Reading a minibinder interface on a phage protein

A tryptophan presents its broad ring from one strand of the target, a phage protein. A leucine and a valine add hydrophobic surface nearby, and the site also includes a basic loop and a second loop carrying tyrosine, serine and asparagine. The binder is a helical minibinder of 83 residues. Every structure and outcome here is computed, and none is measured in a laboratory.

Target sequence: MRLKKNRLKPYLLKKHQTIKTNEGLKRTSYSDEGVTIYAEIWPASGNVQAELYGQRLSYILNALVERDTTINELDGLCIDSDDVTHKVISIKTYSNHKVLELEDVRNR

Starting binder sequence: SEYEEKYREFRERVKELAKAAIEELEKRGKTEEAQQVRNFLSDFEQAESPKEGEALASLFLEQNDFIKEDFPELYNYIENYLQ

In silico complex, binder last:
Amino acid sequence: MRLKKNRLKPYLLKKHQTIKTNEGLKRTSYSDEGVTIYAEIWPASGNVQAELYGQRLSYILNALVERDTTINELDGLCIDSDDVTHKVISIKTYSNHKVLELEDVRNR
Amino acid sequence: SEYEEKYREFRERVKELAKAAIEELEKRGKTEEAQQVRNFLSDFEQAESPKEGEALASLFLEQNDFIKEDFPELYNYIENYLQ
Repeated sequence: MRLKKNRLKPYLLKKHQTIKTNEGLKRTSYSDEGVTIYAEIWPASGNVQAELYGQRLSYILNALVERDTTINELDGLCIDSDDVTHKVISIKTYSNHKVLELEDVRNR
Repeated sequence: SEYEEKYREFRERVKELAKAAIEELEKRGKTEEAQQVRNFLSDFEQAESPKEGEALASLFLEQNDFIKEDFPELYNYIENYLQ
């Protein structure tokens, strides 16, 4: 970054909620309220991710966030949209950061 | 690929410069700063892709203002690579 120091950009995160139907079935919902998190996002690629996800690889993004970011698996992230576009499917935690894998949740 | 080869050179050089910085910080009794660089180096070595490593290096400079002033060779090397 020449004059820009911070590659992390703001995104709206909506917390995952599990709600039971009247028949007792569980389904995913997202909170109406969101919190801003800061992340750098890039497409999934490379042999390891390609082997893991196969044809789904095109629906997978990676993200880097700071270690103190509060985020959980299944939370929804709004990427270039007001609505949740991706869910958190994995979180790896390191000393100063976390790496997330995100999967597109829009109808496919 | 040329991109992957350039990243490997970047990774090795950053590792060398970071280790030198840790040694110097320890000699000067700046143990907290040395630990910050150790944490970065550990994370950087575990990066699973060039994009992750680049993002980590950028974050490292953002979180550790002393690198620009005290270790300009390390700072400038990372900055030049990331531009």

At the start, binder helix 3 runs across target W42, V99 and L64 toward the basic loop, while helix 2 meets target Y94 through H97. All substitutions are in the binder. Each design is made from, and compared with, the best one so far, called the reference.

Are S to T at position 58 and Y to A at position 75 likely to hurt the interaction?

Prediction: Yes, they likely hurt it. Binder S58 rests against target R7, while Y75, in helix 5, has no lasting target contact. The new design cannot be placed reliably on the target. A branched side chain at 58 or a lost ring within the binder could be responsible, but the two effects cannot be separated.

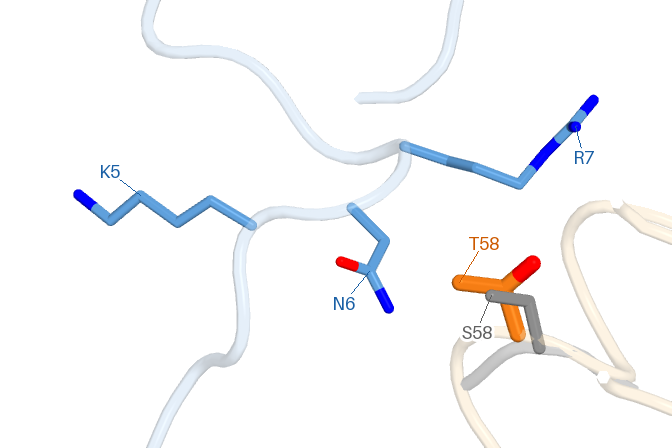
S to T at position 58 near target K5, N6 and R7, with the old side chain gray, the new one orange and target residues blue. Here and below, any dashes link polar atoms that lie close in one sampled model; some don't hold up in repeat predictions, and the text doesn't count them.

Do E to I at position 52 and E to D at position 62 help or hurt?

Prediction: They hurt. Binder E52 lies against target W42 and V99 and hydrogen bonds to H97, while binder E62 touches target K5 and N6. No dependable pose emerges afterward. Isoleucine cannot make that hydrogen bond and aspartate has a shorter reach, so either may contribute.

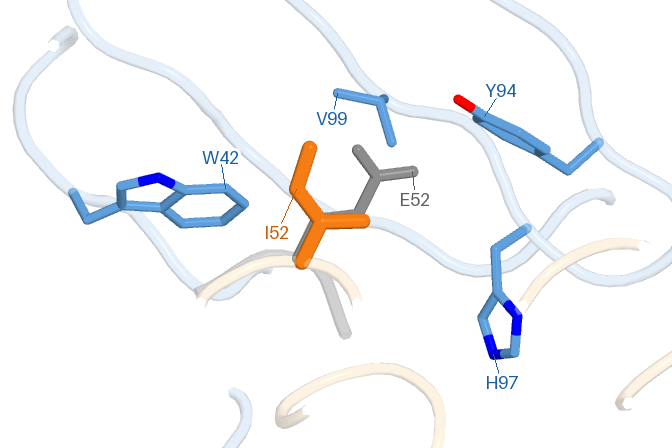
E to I at position 52, with target W42, Y94, H97 and V99.

Can D to H at position 43 and S to N at position 49 be regarded as beneficial?

Prediction: No, they are detrimental. Binder D43 hydrogen bonds to the backbone of target S95 and N96 and to the side chains of S95 and H97. Binder S49 only grazes target W42. The new placement is uncertain, plausibly because a histidine ring cannot reproduce the bonds of a compact carboxylate.

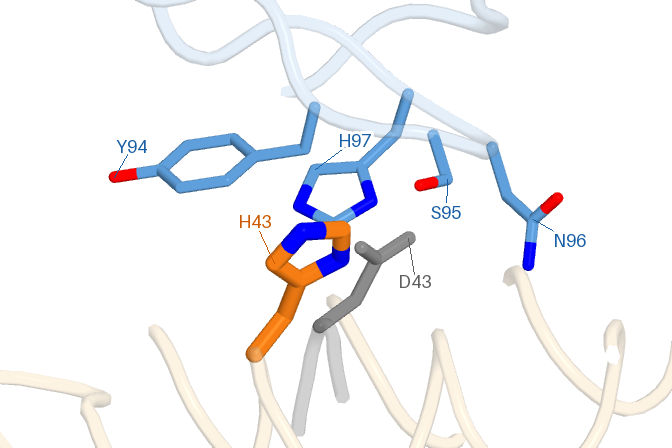
D to H at position 43, with target Y94, S95, N96 and H97.

What effect do E to Q at position 52 and G to A at position 53 have on binding?

Prediction: Favourable, as modelled binding improves. Binder Q52 keeps the packing on target W42 and V99 and the hydrogen bond to H97. Position 53 has no steady target contact before or after. Elsewhere, binder D43 gains contact with target Y94, and binder E54 forms a salt bridge with target R7. A neutral amide may suit the hydrophobic patch, and alanine may steady helix 3, though neither is tested alone. Both substitutions enter the reference.

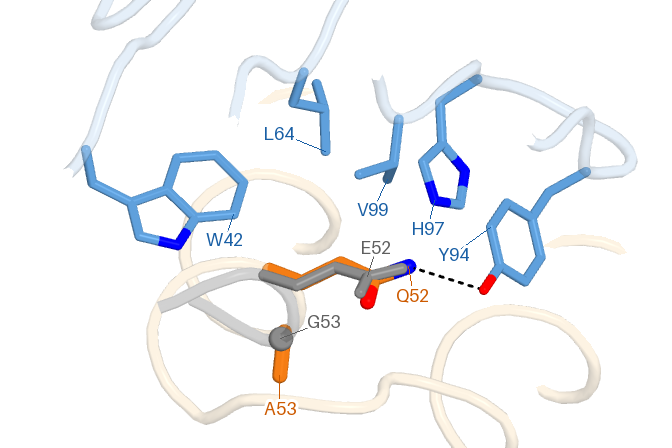
E to Q at position 52 and G to A at position 53, with target W42, L64, Y94, H97 and V99.

Is E to F at position 62 likely to hurt the interaction?

Prediction: No, it should actually help. In the current reference, binder E62 forms a salt bridge with target R2. F62 instead lies against target K4 and N6, and its backbone hydrogen bonds to K4. The bridge from binder E54 to target R7 also disappears. Lysine has a long hydrocarbon stem, and covering it with a ring may be worth more than these charge pairs. F62 is carried forward.

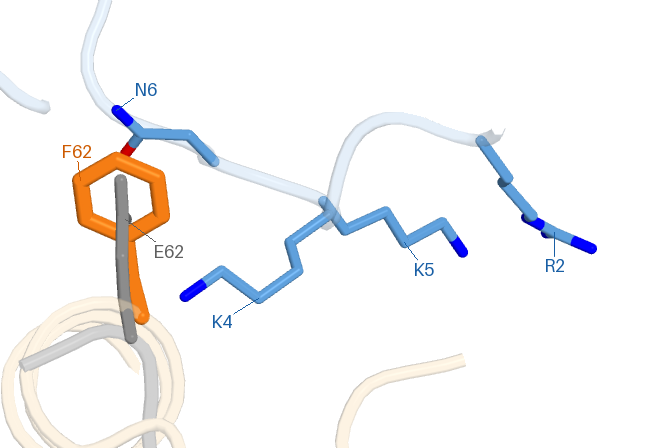
E to F at position 62, with target R2, K4, K5 and N6.

Do E to Q at position 48 and F to L at position 62 help or hurt?

Prediction: They hurt badly, leaving no trustworthy pose. Glutamine removes the charge that binder E48 pairs with target K92, and leucine replaces the ring lying on target K4 and N6. Either loss, or both, could account for the result.

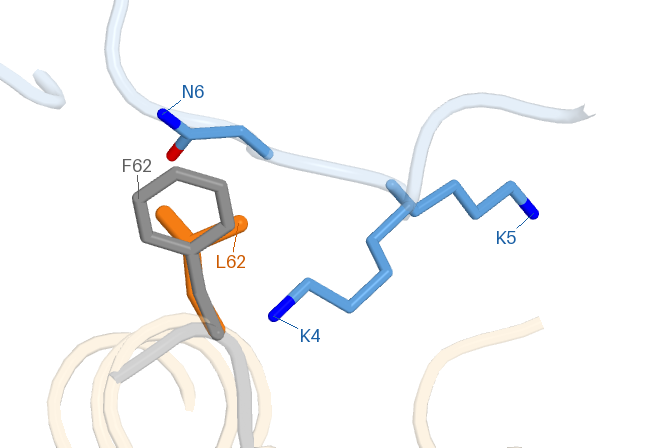
F to L at position 62, laid onto the reference pose beside target K4, K5 and N6.

Can Q to K at position 46 and K to E at position 68 be regarded as beneficial?

Prediction: No, they are strongly detrimental. Binder Q46 brushes target Y94, whereas K46 finds no steady partner. Position 68, previously free of the target, now forms a salt bridge with target R2. The binder shifts, its D43 and Q52 lose their hydrogen bonds to target H97, and its A55 leaves target E40. The new bridge may draw the binder away from a better fit.

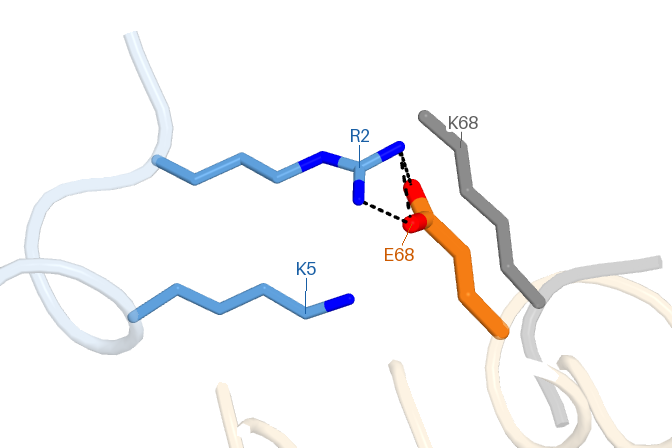
K to E at position 68, with target R2 and K5.

How do D to E at position 65 and E to K at position 79 affect binding?

Prediction: Very unfavourably, with expected binding much worse. Binder D65, in helix 4, forms a salt bridge with target K4, while binder E79 has no regular target partner. The new design has no reliable placement. A longer acid may misalign the bridge, but the charge reversal at 79 could also matter.

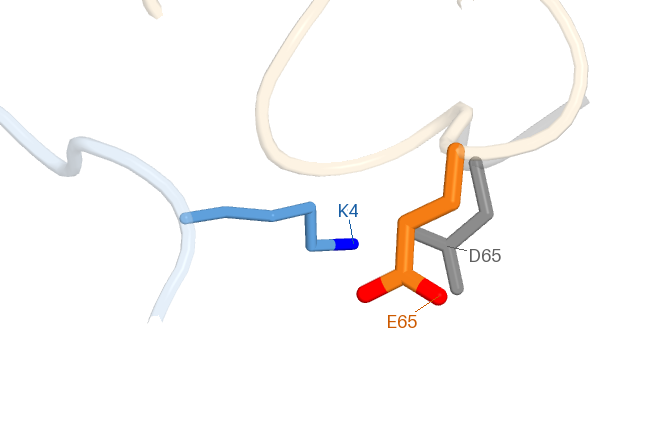
D to E at position 65, laid onto the reference pose beside target K4.

Is E to A at position 32 likely to hurt the interaction?

Prediction: Yes, it likely hurts a great deal. This helix 2 position makes no steady target contact with either side chain. Nevertheless, binder D43 loses its packing on target Y94, binder Q52 its bond to target H97, and binder F62 its packing on target K4. Binder K51 also approaches the like-charged target R7. New contacts from binder E54 and L56 to target R7 and L64, respectively, evidently do not compensate. The contacts do not explain how the change spreads so far.

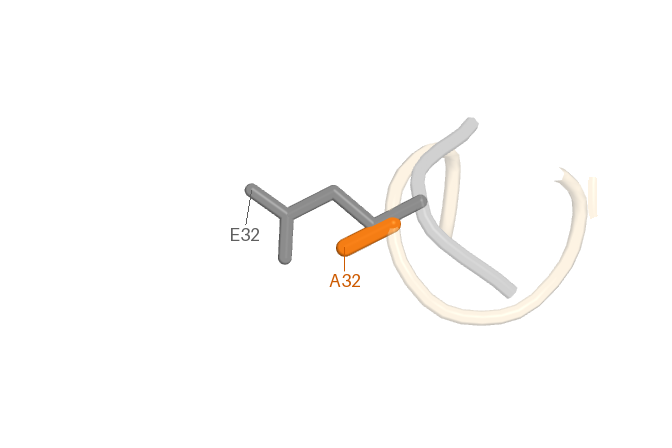
E to A at position 32, with no target residue close enough to draw.

Do Q to K at position 46 and L to A at position 56 help or hurt?

Prediction: They help. Binder K46 settles against target Y94, which Q46 only brushed. Binder L56 pressed on target H97, whereas A56 just skims L64 and H97. The gain comes even though binder D43 and Q52 lose their hydrogen bonds to target H97. A smaller residue at 56 may let the helices seat more comfortably. K46 also appears in an earlier, much poorer design, so it is no guarantee of improvement. Both substitutions join the reference.

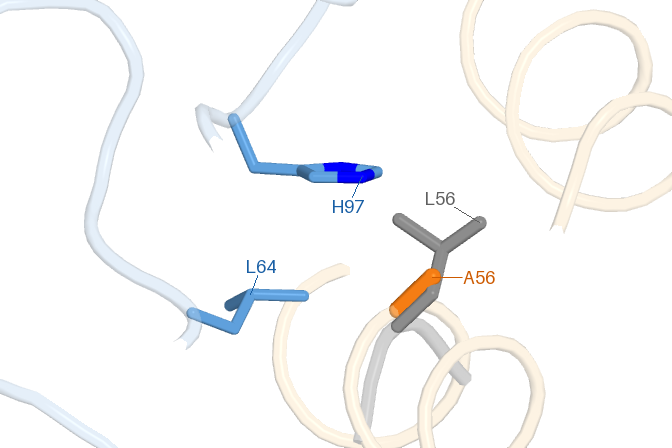
L to A at position 56, with target L64 and H97.

Can D to M at position 43 and K to V at position 46 be regarded as beneficial?

Prediction: No, they are severely detrimental, and the pose becomes uncertain. Methionine cannot replace the hydrogen bonds from binder D43 to target S95 and N96, and valine may be too short to reach target Y94 as K46 does. Both designs that replace D43 fare worse, although each carries a second substitution.

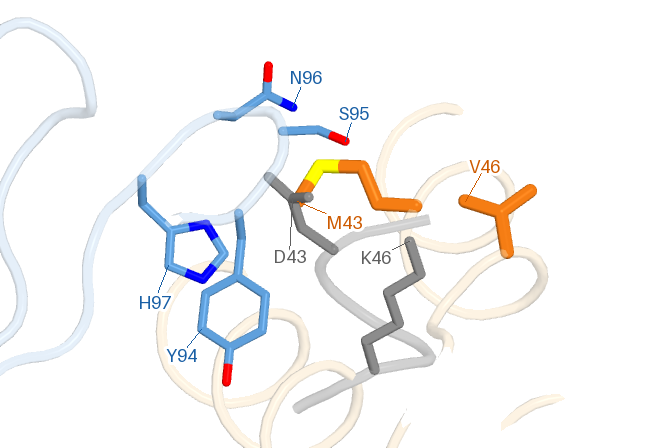
D to M at position 43 and K to V at position 46, with target Y94, S95, N96 and H97.

What effect do A to R at position 56 and N to Q at position 80 have on binding?

Prediction: Unfavourable, as computed binding suffers greatly. Binder A56 sits lightly over target L64 and H97, while binder N80 has no persistent target contact. No convincing complex results. Crowding by a long, charged arginine is the likelier cause, though it is not isolated.

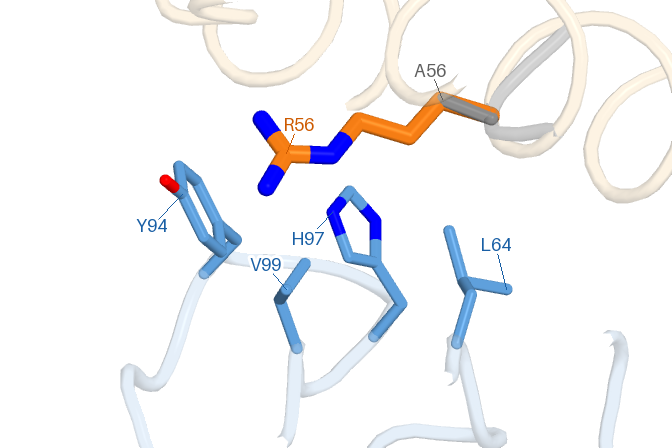
A to R at position 56, laid onto the reference pose beside target L64, Y94, H97 and V99.

Are S to T at position 49 and E to D at position 54 likely to hurt the interaction?

Prediction: No, it probably stays about the same. Binder D54 turns a glancing contact with target R7 into a salt bridge, but sits near the like-charged target E40. Binder K51 does the converse, pairing with E40 while nearing R7. Binder D43 regains its bond to target H97, while binder positions 49 and 52 lose touch with target W42. Gains and losses appear to cancel, and the reference stands.

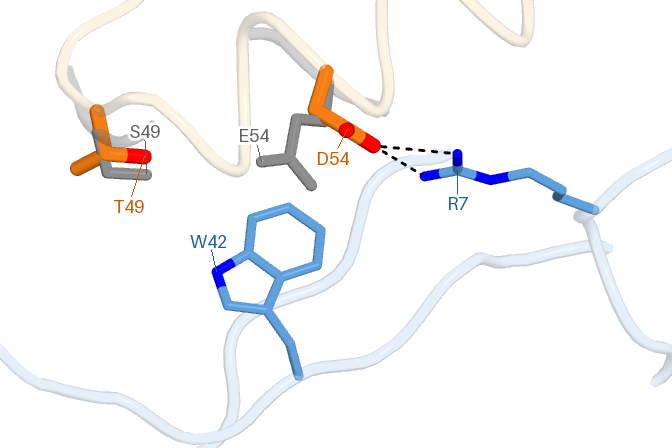
E to D at position 54 and S to T at position 49, with target R7 and W42.

Does A to I at position 55 help or hurt?

Prediction: It hurts severely. The methyl group of binder A55 fits against target L64, and with isoleucine no clear pose is found. The helix probably lies too close to the target strand to admit a larger, branched side chain, even a hydrophobic one.

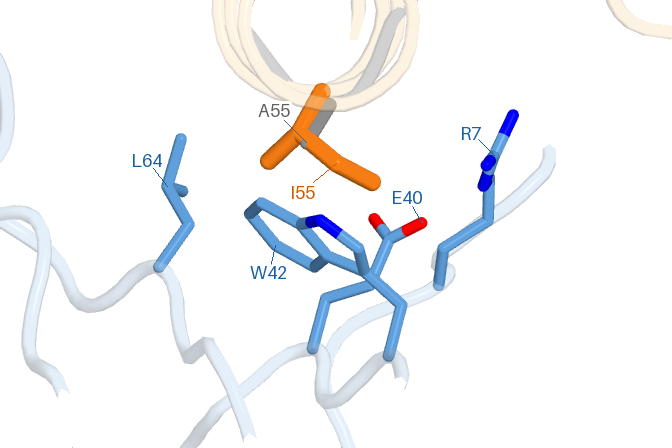
A to I at position 55, laid onto the reference pose beside target R7, E40, W42 and L64.

Can F to D at position 40 and N to D at position 76 be regarded as beneficial?

Prediction: No, they are highly detrimental. Binder F40 scarcely reaches target N96, and binder N76 has no steady contact, so the interface says little about why placement becomes unreliable. Exchanging a ring for a charge may disturb the binder's own packing.

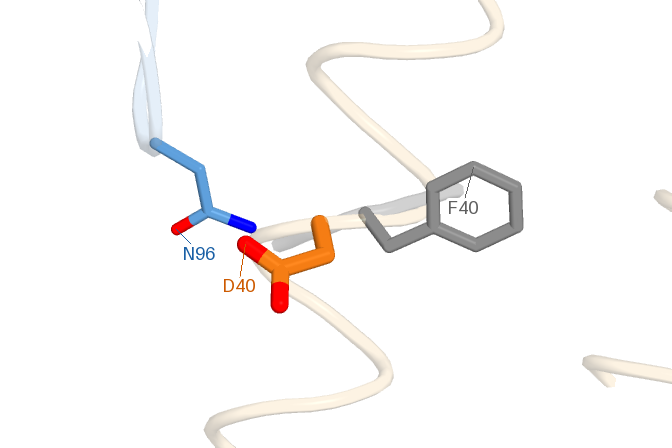
F to D at position 40, laid onto the reference pose beside target N96.

How does L to Y at position 61 affect binding?

Prediction: Unfavourably, with modelled binding far worse. Binder L61 makes only a faint contact with target K4, and the tyrosine design has no dependable pose. So small a contact hardly explains the loss, although the larger ring might disrupt packing around binder F62.

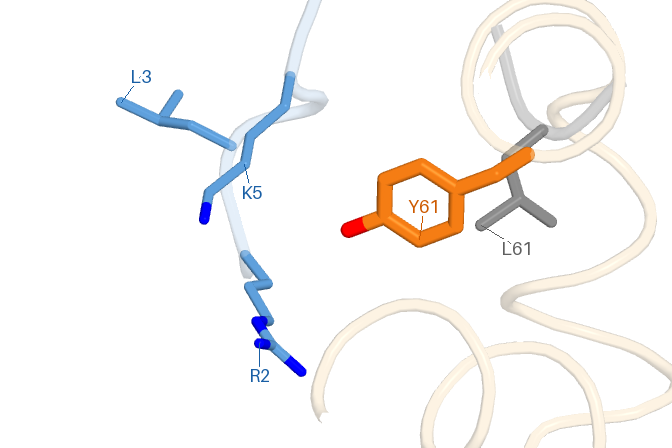
L to Y at position 61, laid onto the reference pose beside target R2, L3 and K5.

Are N to A at position 39 and S to D at position 58 likely to hurt the interaction?

Prediction: No, it is probably little changed. Binder N39 rests on target S95, whereas A39 only grazes S95 and N96. Binder D58 goes beyond the light touch of S58, lying against target R7 and hydrogen bonding to its backbone. Binder E54 gains a bridge to R7, but binder Q63 loses its hydrogen bond to target E66. The trade seems even, and neither substitution is kept.

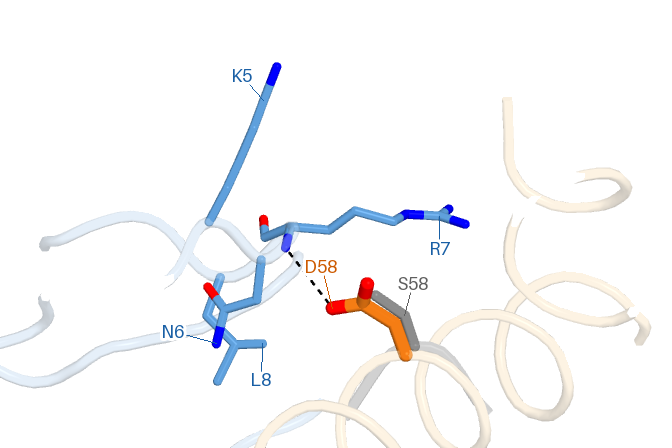
S to D at position 58, with target K5, N6, R7 and L8.

Does N to E at position 80 help or hurt?

Prediction: Neither. This helix 5 position has no sustained target contact as asparagine or glutamate, so the added charge apparently finds no partner. The reference is unchanged.

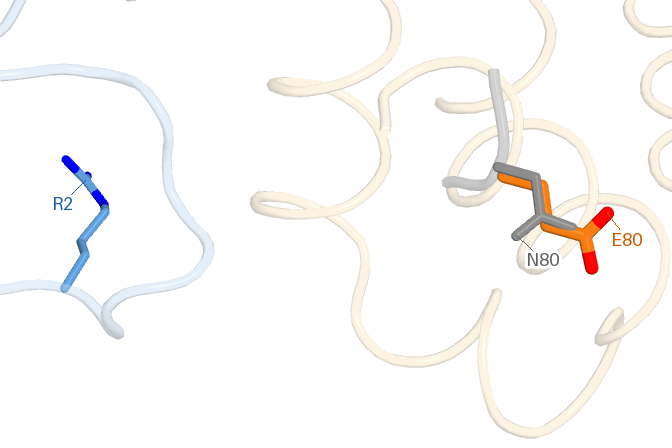
N to E at position 80, with target R2.

The best design overall combines Q to K at position 46, E to Q at position 52, G to A at position 53, L to A at position 56 and E to F at position 62. It is predicted to be far better than the start, with a confidently modelled interface.

Final binder sequence: SEYEEKYREFRERVKELAKAAIEELEKRGKTEEAQQVRNFLSDFEKAESPKQAEAAASLFLFQNDFIKEDFPELYNYIENYLQ

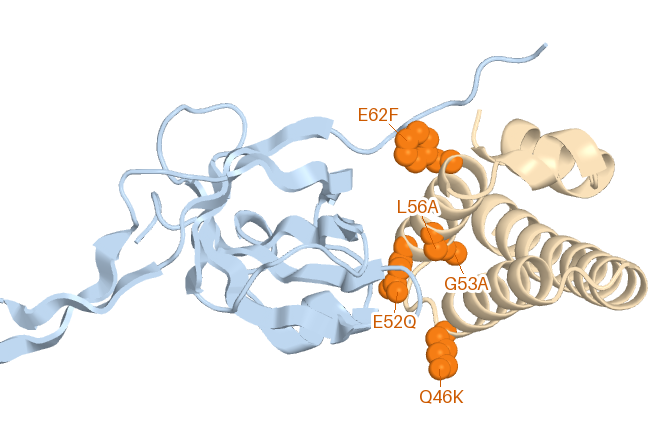
The whole final complex, with the target pale blue, the binder pale orange and side chains that differ from the start as orange spheres.

The predictions favour a binder that holds both target loops and lies close over the strands between them. At one end, they favour a compact hydrogen bond acceptor, D43, facing target S95 and N96, with binder K46 against target Y94 and an acid at 48 paired with target K92. In the middle, they favour binder K51 and a neutral, polar Q52 on target W42, with alanines at 53, 55 and 56. Binder L59 and Q63 meet target E66. At the basic loop, they favour an aromatic ring at 62 against target K4 and N6, and aspartate at 65 paired with K4. The evidence for binder A55 and F62 is the most direct, since substitutions there are tested alone.

The predictions argue against bulk at 55 and tyrosine at 61 and, less certainly, against a large residue at 56 or the removal of binder D43 or F40. They also favour keeping binder E32 despite its lack of target contact. An added salt bridge is not enough to improve predicted binding, and appears best judged by what happens to the rest of the interface.